Side-chain replacements in a minibinder directed at cold shock-like protein CspD

The target is cold shock-like protein CspD: MASGKVKWFNNAKGYGFINEEGKDEDLFAHYSAIQMDGYKTLKAGQAVTFELLQGPKGKHAVNIQSATASNSSTSTGNASPAITAEA

The starting minibinder is: SLEDERDIRRMERRLRRALRLARKAEKDLSLWSKVIRRFTSATMYYLRIVERFKRRGKSTSRADRVFERYEDRLLAIIERILEALEEEAAAQ

The two are predicted to dock like this:
Amino acid sequence: MASGKVKWFNNAKGYGFINEEGKDEDLFAHYSAIQMDGYKTLKAGQAVTFELLQGPKGKHAVNIQSATASNSSTSTGNASPAITAEA
Amino acid sequence: SLEDERDIRRMERRLRRALRLARKAEKDLSLWSKVIRRFTSATMYYLRIVERFKRRGKSTSRADRVFERYEDRLLAIIERILEALEEEAAAQ
Repeated sequence: MASGKVKWFNNAKGYGFINEEGKDEDLFAHYSAIQMDGYKTLKAGQAVTFELLQGPKGKHAVNIQSATASNSSTSTGNASPAITAEA
Repeated sequence: SLEDERDIRRMERRLRRALRLARKAEKDLSLWSKVIRRFTSATMYYLRIVERFKRRGKSTSRADRVFERYEDRLLAIIERILEALEEEAAAQ
């Protein structure tokens, strides 16, 4: 079990990046690894927990969840002018 | 402007480098973390120039189209790499 924060997420394409807490590396987050019903969306700055699948050649995040497993822990409403781009 | 065009060309160059590295990583999964680091860096560069364009009232459409073209190609490769990483993990 690991924790971190979403660095950026492209909700239209279903992918983004996570900063693992205490580490200097970014992790790839694919929407298929997100454990959420309804919307599989993440926002920059959102706290998450996840598991690391470690193979001999690399690791990636799976079972990504909001750090509060229920509602209400968005770091911002949808009104924040985050540095995100839509294609 | 010429400065905006240079920013987009620099973004594209970073994305192209990430794409070349991703193609190598399909044949050498040990490059996986480097692929993600370069893709993240190129994405942050894209976001910085897009925010600057928006603050100055400029269109971001061209930057967005260039980014999306490389984004799509990178995602296709990355999804294959993720499958390979999962297969290696399952083989343990």

All structures and outcomes described here are computed predictions, and no binding has been measured.

The first mutant carries the binder replacements D64K, E71Q and E79S, and is predicted to be deleterious. In helix 3, Q71 keeps the hydrogen bonds to target N10 and Y15 but no longer lies against K13, and S79 gives up the hydrogen bond to target H30. Binder E68 also loses its salt bridge to target K13, while position 64 is marginal with either side chain. These polar losses may together explain the result. The starting design remains the current lead.

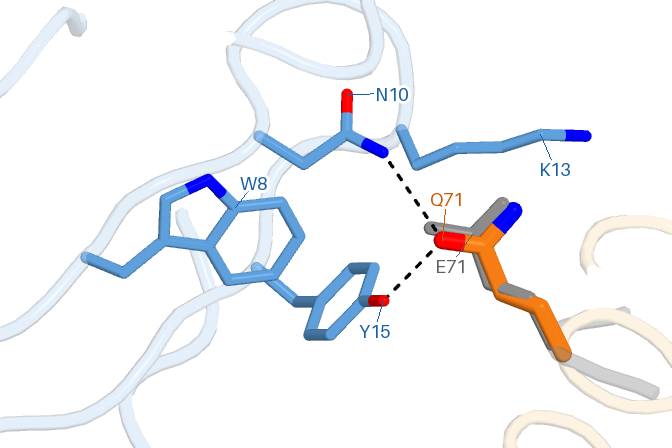
E71Q beside target W8, N10, K13 and Y15, with the old side chain gray, the new one orange and target residues blue. Throughout, dashed lines are the polar contacts of just the one model drawn; the discussion ignores those that don't recur across predictions.

With T40S, I78V and E87A, the modelled interaction gets stronger. In helix 2, T40 rests against target K7, F17 and D26, whereas the smaller S40 hydrogen-bonds to K7 and D26 and still touches F17. Removing the methyl group may let the hydroxyl orient more freely. V78 keeps the contact with target F28, and position 87 stays outside the interface. Binder I36 also reaches target D26, binder L85 meets target K57, and binder E71 gains a salt bridge to target K13. No replacement can be credited alone, and all three enter the current lead.

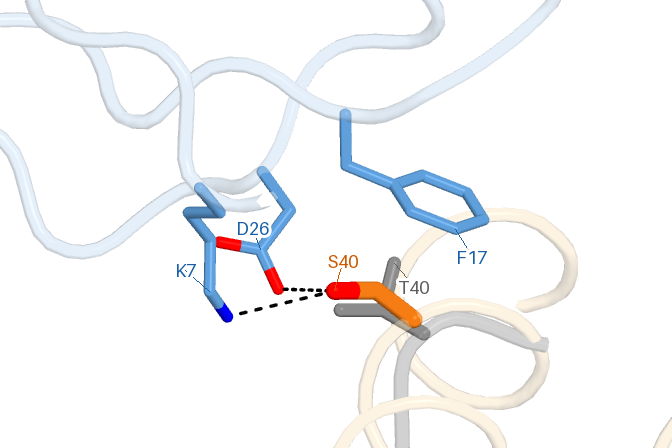
T40S with target K7, F17 and D26.

The combination of T43W, E71Y and D72Y is strongly disfavored by the calculation. In the current lead, T43 sits against target W8 and F17, while E71 and D72 pair with the positive charge of target K13. The mutant cannot be placed reliably on the target, so its contacts are unknown. Crowding at position 43 and the removal of both acids are plausible causes.

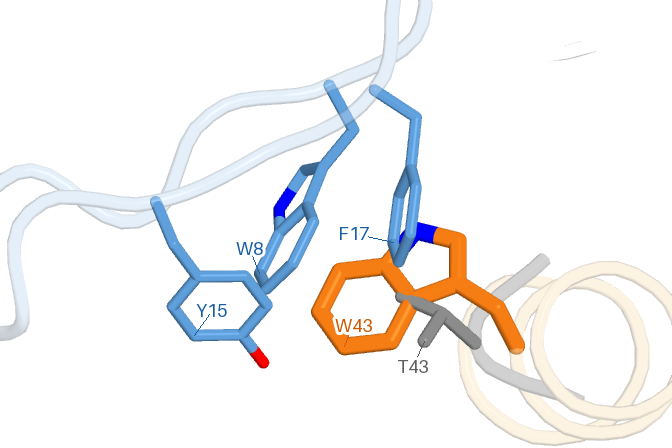
T43W superimposed on the current lead's pose, with target W8, Y15 and F17.

Introducing L29G, S30D and E88R is expected to reduce affinity. Binder L29 and E88 both lie against target K57, but G29 only grazes it, and R88, like D30, merely brushes target P56. Binder E86 loses target H60, although binder W32 gains target G58. Glycine offers no side chain to cover the lysine, and arginine brings a like charge, so poorer accommodation of target K57 is a reasonable explanation.

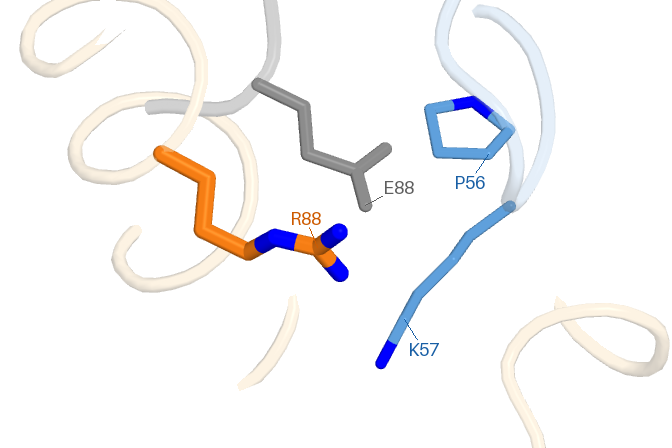
E88R near target P56 and K57.

For I36M, F39Y and E71V, the modelled interaction gets much weaker. In the current lead, I36 fits among target F17, D26, L27 and F28, and F39 lies on the rings of target Y15 and F17. No dependable arrangement emerges for the mutant. A flexible methionine and an added hydroxyl could disturb this largely nonpolar packing, and valine cannot make the side-chain hydrogen bonds of binder E71, but these effects cannot be separated.

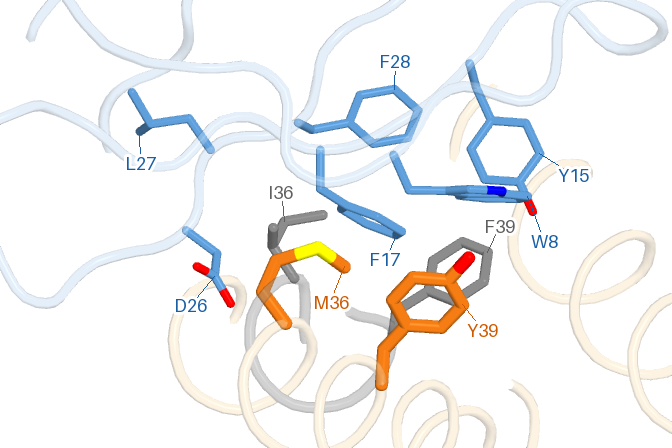
I36M and F39Y overlaid on the current lead's pose, with target Y15, F17, L27 and F28.

The mutant bearing L29A, S40R and M44E is disfavored by the calculation. A29 still touches target K57. R40 trades the serine's hydrogen bonds for a salt bridge to target D26, and E44 trades packing against target K7 and W8 for a salt bridge to K7. However, R40 also puts positive charge near that lysine, and binder T43 and F67 lose contact with target F17 and W8, respectively. The new ion pairs apparently do not repay the repulsion and lost aromatic packing.

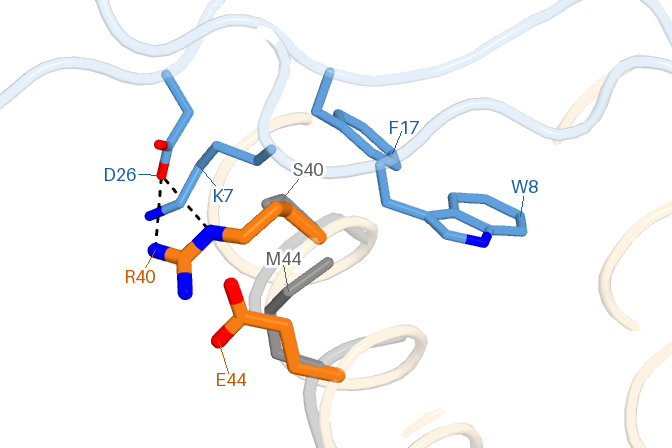
S40R and M44E with target K7, W8, F17 and D26.

Together, L47I, L75Y and E79Y are predicted to be neutral. I47 touches target W8 as leucine does. Y75 keeps the contacts with target Y15 and F28 and takes over hydrogen bonding to target H30, against which Y79 now only rests. Binder E68 loses its pairing with target K13. Gains and losses seem to balance, and the replacements are not kept.

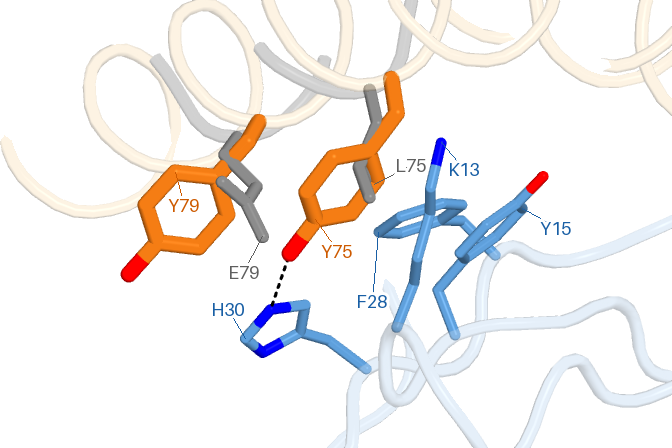
L75Y and E79Y with target K13, Y15, F28 and H30.

S33N, L75I and E86K leave the modelled interaction essentially unchanged. Position 33 skims target E25 before and after, and I75 keeps target Y15 while exchanging F28 for K13. K86 lies against target H60 as the glutamate does, suggesting that this contact depends more on reach than on charge. The current lead is retained.

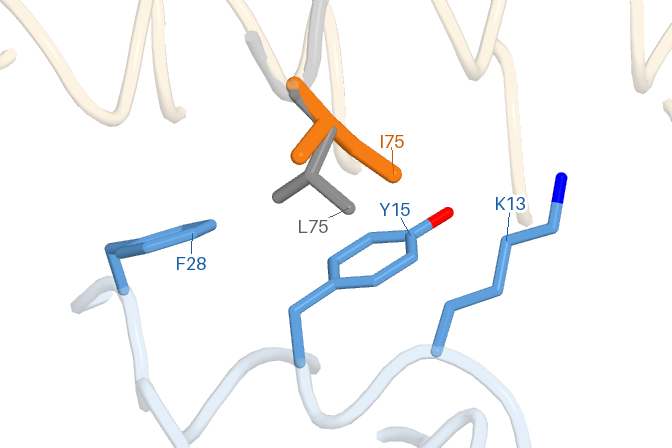
L75I with target K13, Y15 and F28.

A mutant combining L85Y, E86D and Q92E is predicted to be deleterious. Where L85 leans on target K57, Y85 hydrogen-bonds to the backbone of target K57 and G58 and touches H60. The shorter D86 no longer reaches target H60, and E92 loses the faint contacts of the binder's terminal glutamine. The added hydrogen bonds may be worth little because exposed backbone groups already bond well to water.

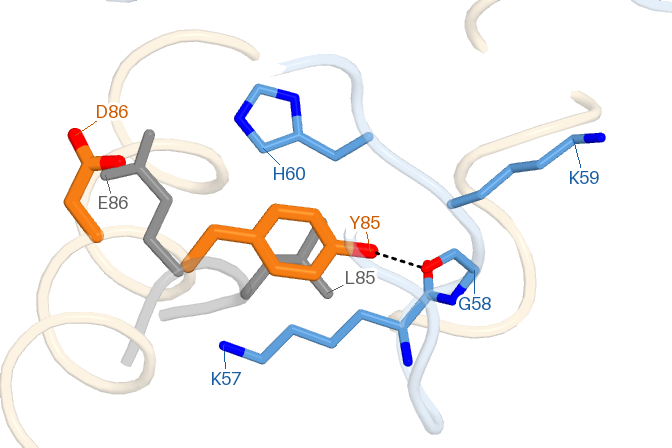
L85Y and E86D with target K57, G58, K59 and H60.

The set S33N, L47V and A89L is favored by the calculation. A89 has no stable partner, whereas L89 reaches target L53, extending the nonpolar interface to the end of helix 3. V47 maintains contact with target W8, and N33 remains peripheral, now near target G58 and K59. Binder W32 gains target G58 as binder L85 releases target K57. The new leucine contact is an attractive explanation, although it is not tested alone. This mutant becomes the current lead.

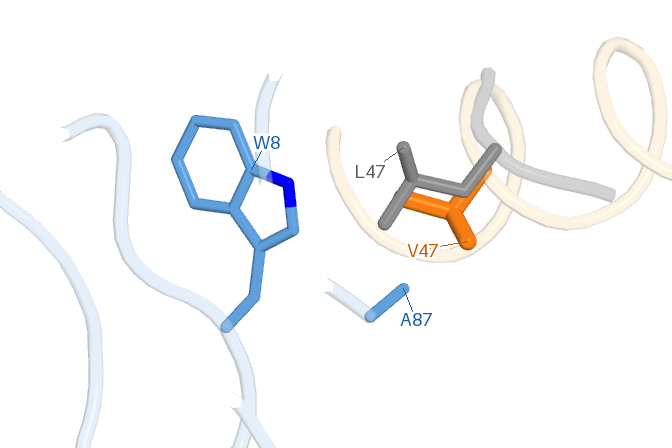
L47V with target W8 and A87.

I36L, D72E and E88G are expected to reduce affinity sharply. L36 keeps target L27 and F28 but loses F17 and D26, which suggests that the branching of the side chain matters as well as its hydrophobicity. E72, despite an unchanged charge, lacks the aspartate's salt bridge to target K13. G88 gives up both the packing and the salt bridge that E88 makes with target K57 in the current lead. Each replacement removes something, and all may contribute.

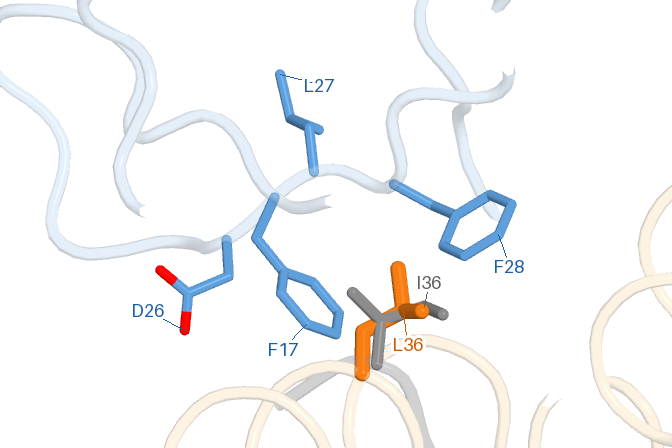
I36L among target F17, D26, L27 and F28.

When I36L is combined instead with E71M and E86L, the effect is predicted to be strongly deleterious. The position of this mutant on the target is too uncertain for contacts to be read. Methionine cannot reproduce the polar bonds of E71 to target N10, K13 and Y15, and L86 changes a partner of target H60. The recurrence of I36L casts suspicion on it without isolating its effect.

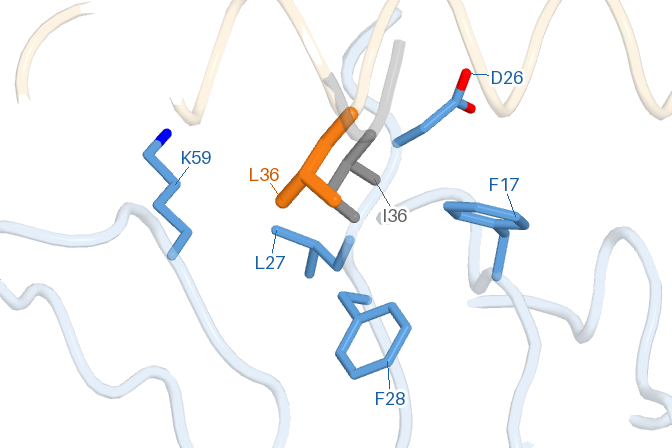
I36L with target F17, D26, L27, F28 and K59.

The calculation neither favors nor disfavors I49L, K54Q and R62E. None of these binder positions engages the target steadily with either side chain, which probably explains why even a charge reversal is tolerated. The current lead stays as it is.

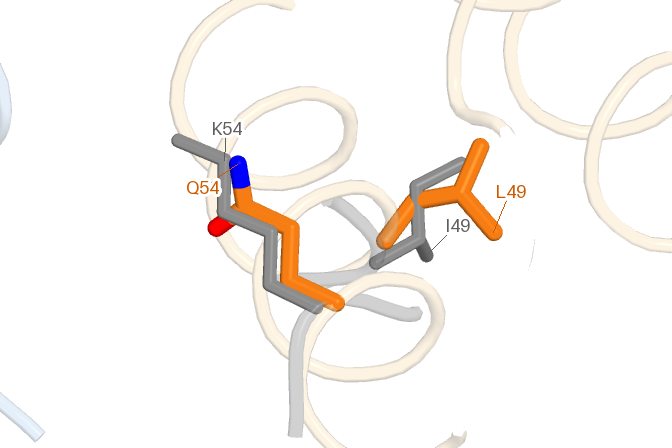
K54Q and I49L, with no target residue near enough to be drawn.

The mutant with S41R, Y46W and E71A is predicted to be neutral. A71 abandons the hydrogen bonds to target N10 and Y15 and the salt bridge to K13. W46 reaches target W8, which Y46 does not, while binder V47 loses that contact and position 41 remains unengaged. Either the polar network of binder E71 contributes less than its appearance suggests, or the new tryptophan compensates. Glutamate is thus not indispensable here, and earlier losses cannot simply be assigned to its removal. These replacements are not carried forward.

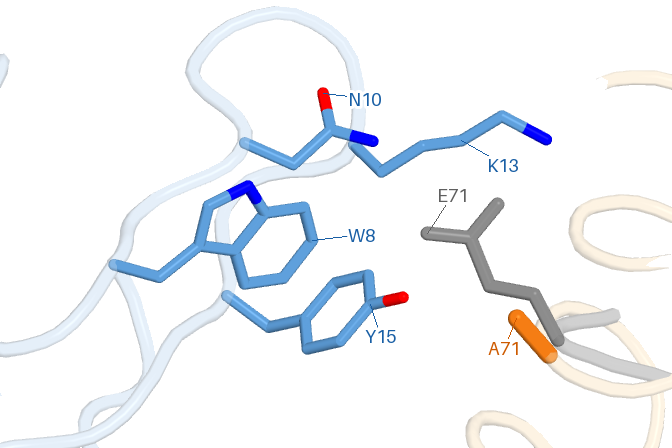
E71A with target W8, N10, K13 and Y15.

After F39Y, S40N and E51D, the modelled interaction gets far weaker. No reliable complex is obtained, so only the old contacts offer guidance. Binder E51 has no lasting partner, whereas F39 and S40 both adjoin target F17. An extra hydroxyl at position 39 or a larger amide at position 40 may fit poorly there, and the latter could disrupt the hydrogen bonds to target K7 and D26.

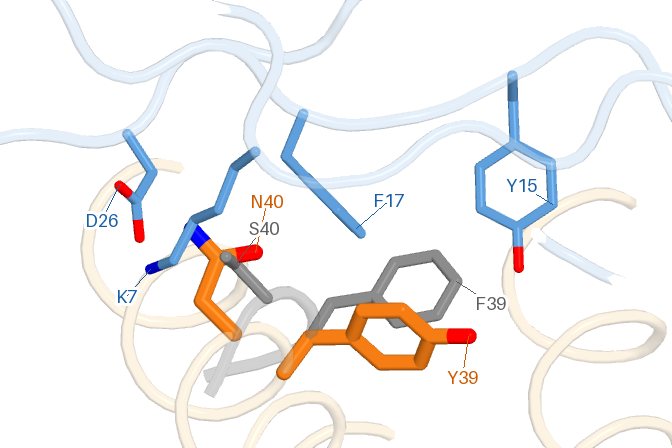
S40N and F39Y placed on the current lead's pose, with target K7, Y15, F17 and D26.

The calculation heavily disfavors I36Y, T43Y and F67T. It gives the mutant no trustworthy orientation. In the current lead, I36 and T43 lie against target F17, and T43 and F67 against target W8. The tyrosines may be too bulky for helix 2 to settle on this surface, while threonine at position 67 removes an aromatic partner of the target tryptophan.

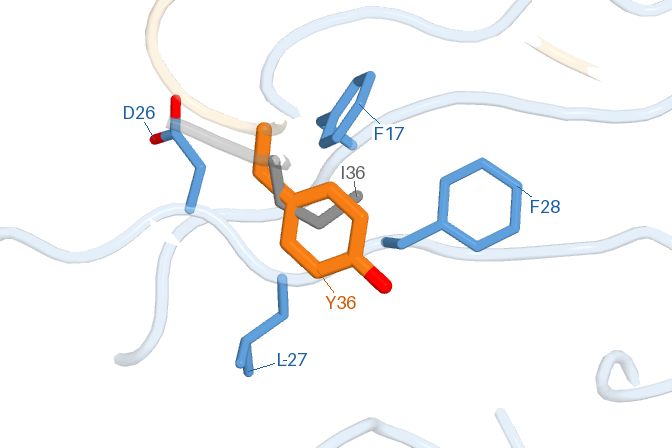
I36Y with target F17, D26, L27 and F28.

For F39M, E71S and E88G, affinity is expected to fall. M39 still touches target Y15 and F17, though without a ring to set against theirs. S71 loses the glutamate's polar bonds and only grazes target Y15, and G88 again leaves target K57. Since alanine is tolerated at position 71 in another combination, the replacements at 39 and 88 may matter more.

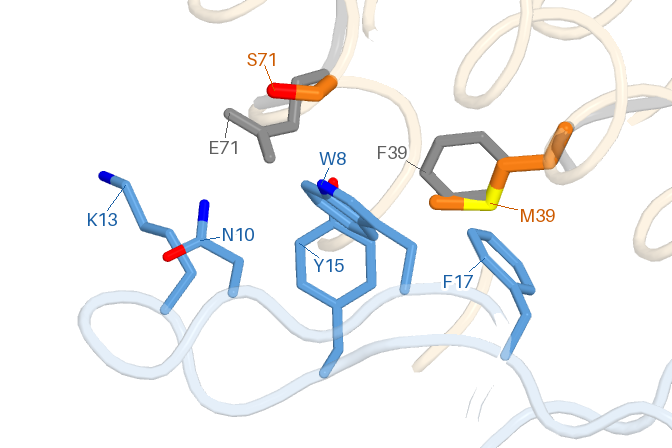
E71S and F39M with target W8, N10, K13, Y15 and F17.

A mutant carrying L29F, V78A and E88K is predicted to be highly deleterious. F29 and A78 keep their respective contacts with target K57 and F28, although alanine offers less surface. K88 loses the packing and salt bridge to target K57, and binder W32 loses target G58. Charge reversal beside the target lysine and thinner packing on target F28 may both contribute, but the contacts do not fully explain so large an effect.

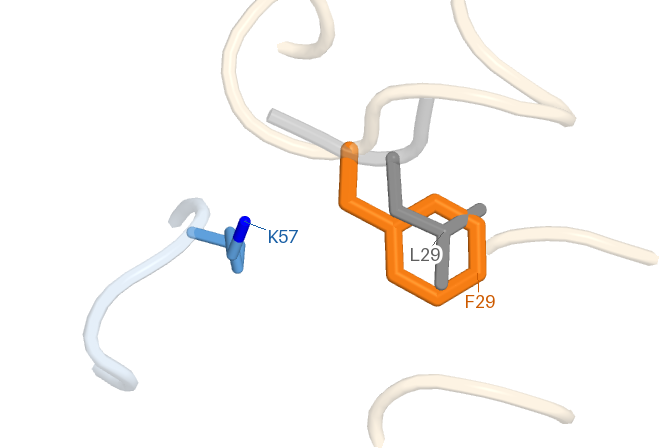
L29F beside target K57.

With R37E, F39W and L82F, the modelled interaction gets weaker. Position 37 stays at the fringe near target D24, W39 retains target Y15 and F17, and F82 retains target F28, H30 and H60. These nearly unchanged contacts do not explain the outcome. The larger rings might fit less comfortably, or E37 might be mildly repelled by the acidic target D24 and E25.

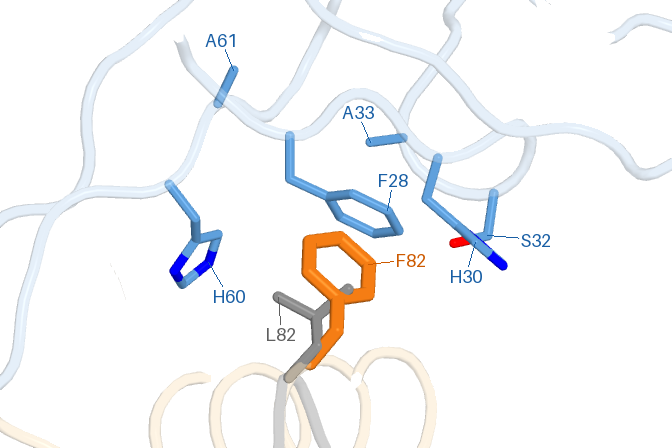
L82F with target F28, H30, H60 and neighboring residues.

The best design overall carries T40S, I78V and E87A together with S33N, L47V and A89L. It is favored by the calculation over the starting design, and its interface is predicted with confidence.

Its sequence is: SLEDERDIRRMERRLRRALRLARKAEKDLSLWNKVIRRFSSATMYYVRIVERFKRRGKSTSRADRVFERYEDRLLAIVERILEALEAELAAQ

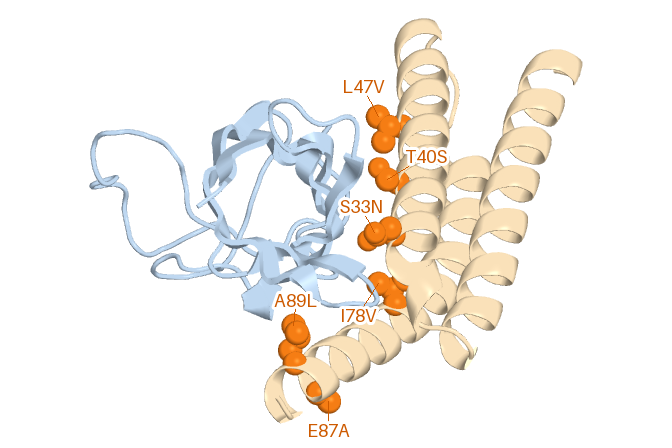
The final complex, with the target pale blue, the binder pale orange and side chains that differ from the start shown as orange spheres.

The predictions favor a binder that covers the target's exposed aromatic residues, W8, Y15, F17 and F28, with closely fitted side chains. On binder helix 2, this means tryptophan at 32, isoleucine at 36, phenylalanine at 39 and a compact threonine at 43, with a small hydroxyl-bearing serine at 40 to bond with target K7 and D26. Binder V47, F67, L75, V78 and L82 complete the nonpolar surface, with some latitude at 47 and 75. Every mutant altering 36, 39 or 43 is disfavored, although always alongside other replacements. Added bulk at these positions or at 40 is therefore best avoided, as are seemingly conservative changes such as I36L and F39Y.

Around this center, the predictions favor acidic binder residues facing target lysines: E68 and D72 toward K13, and E88, supported by L29, toward K57. Glycine or a positive charge at binder position 88 appears only in disfavored mutants, whereas E71 can be given up in at least one context. The preferred design also offers a hydrogen-bonding side chain at 79 to target H30, a long one at 86 to target H60, and a leucine at 89 to target L53. Mutants that add salt bridges or hydrogen bonds while losing existing contacts are generally not predicted to gain affinity, so the calculation favors refining the rim while preserving the fit over the aromatic center.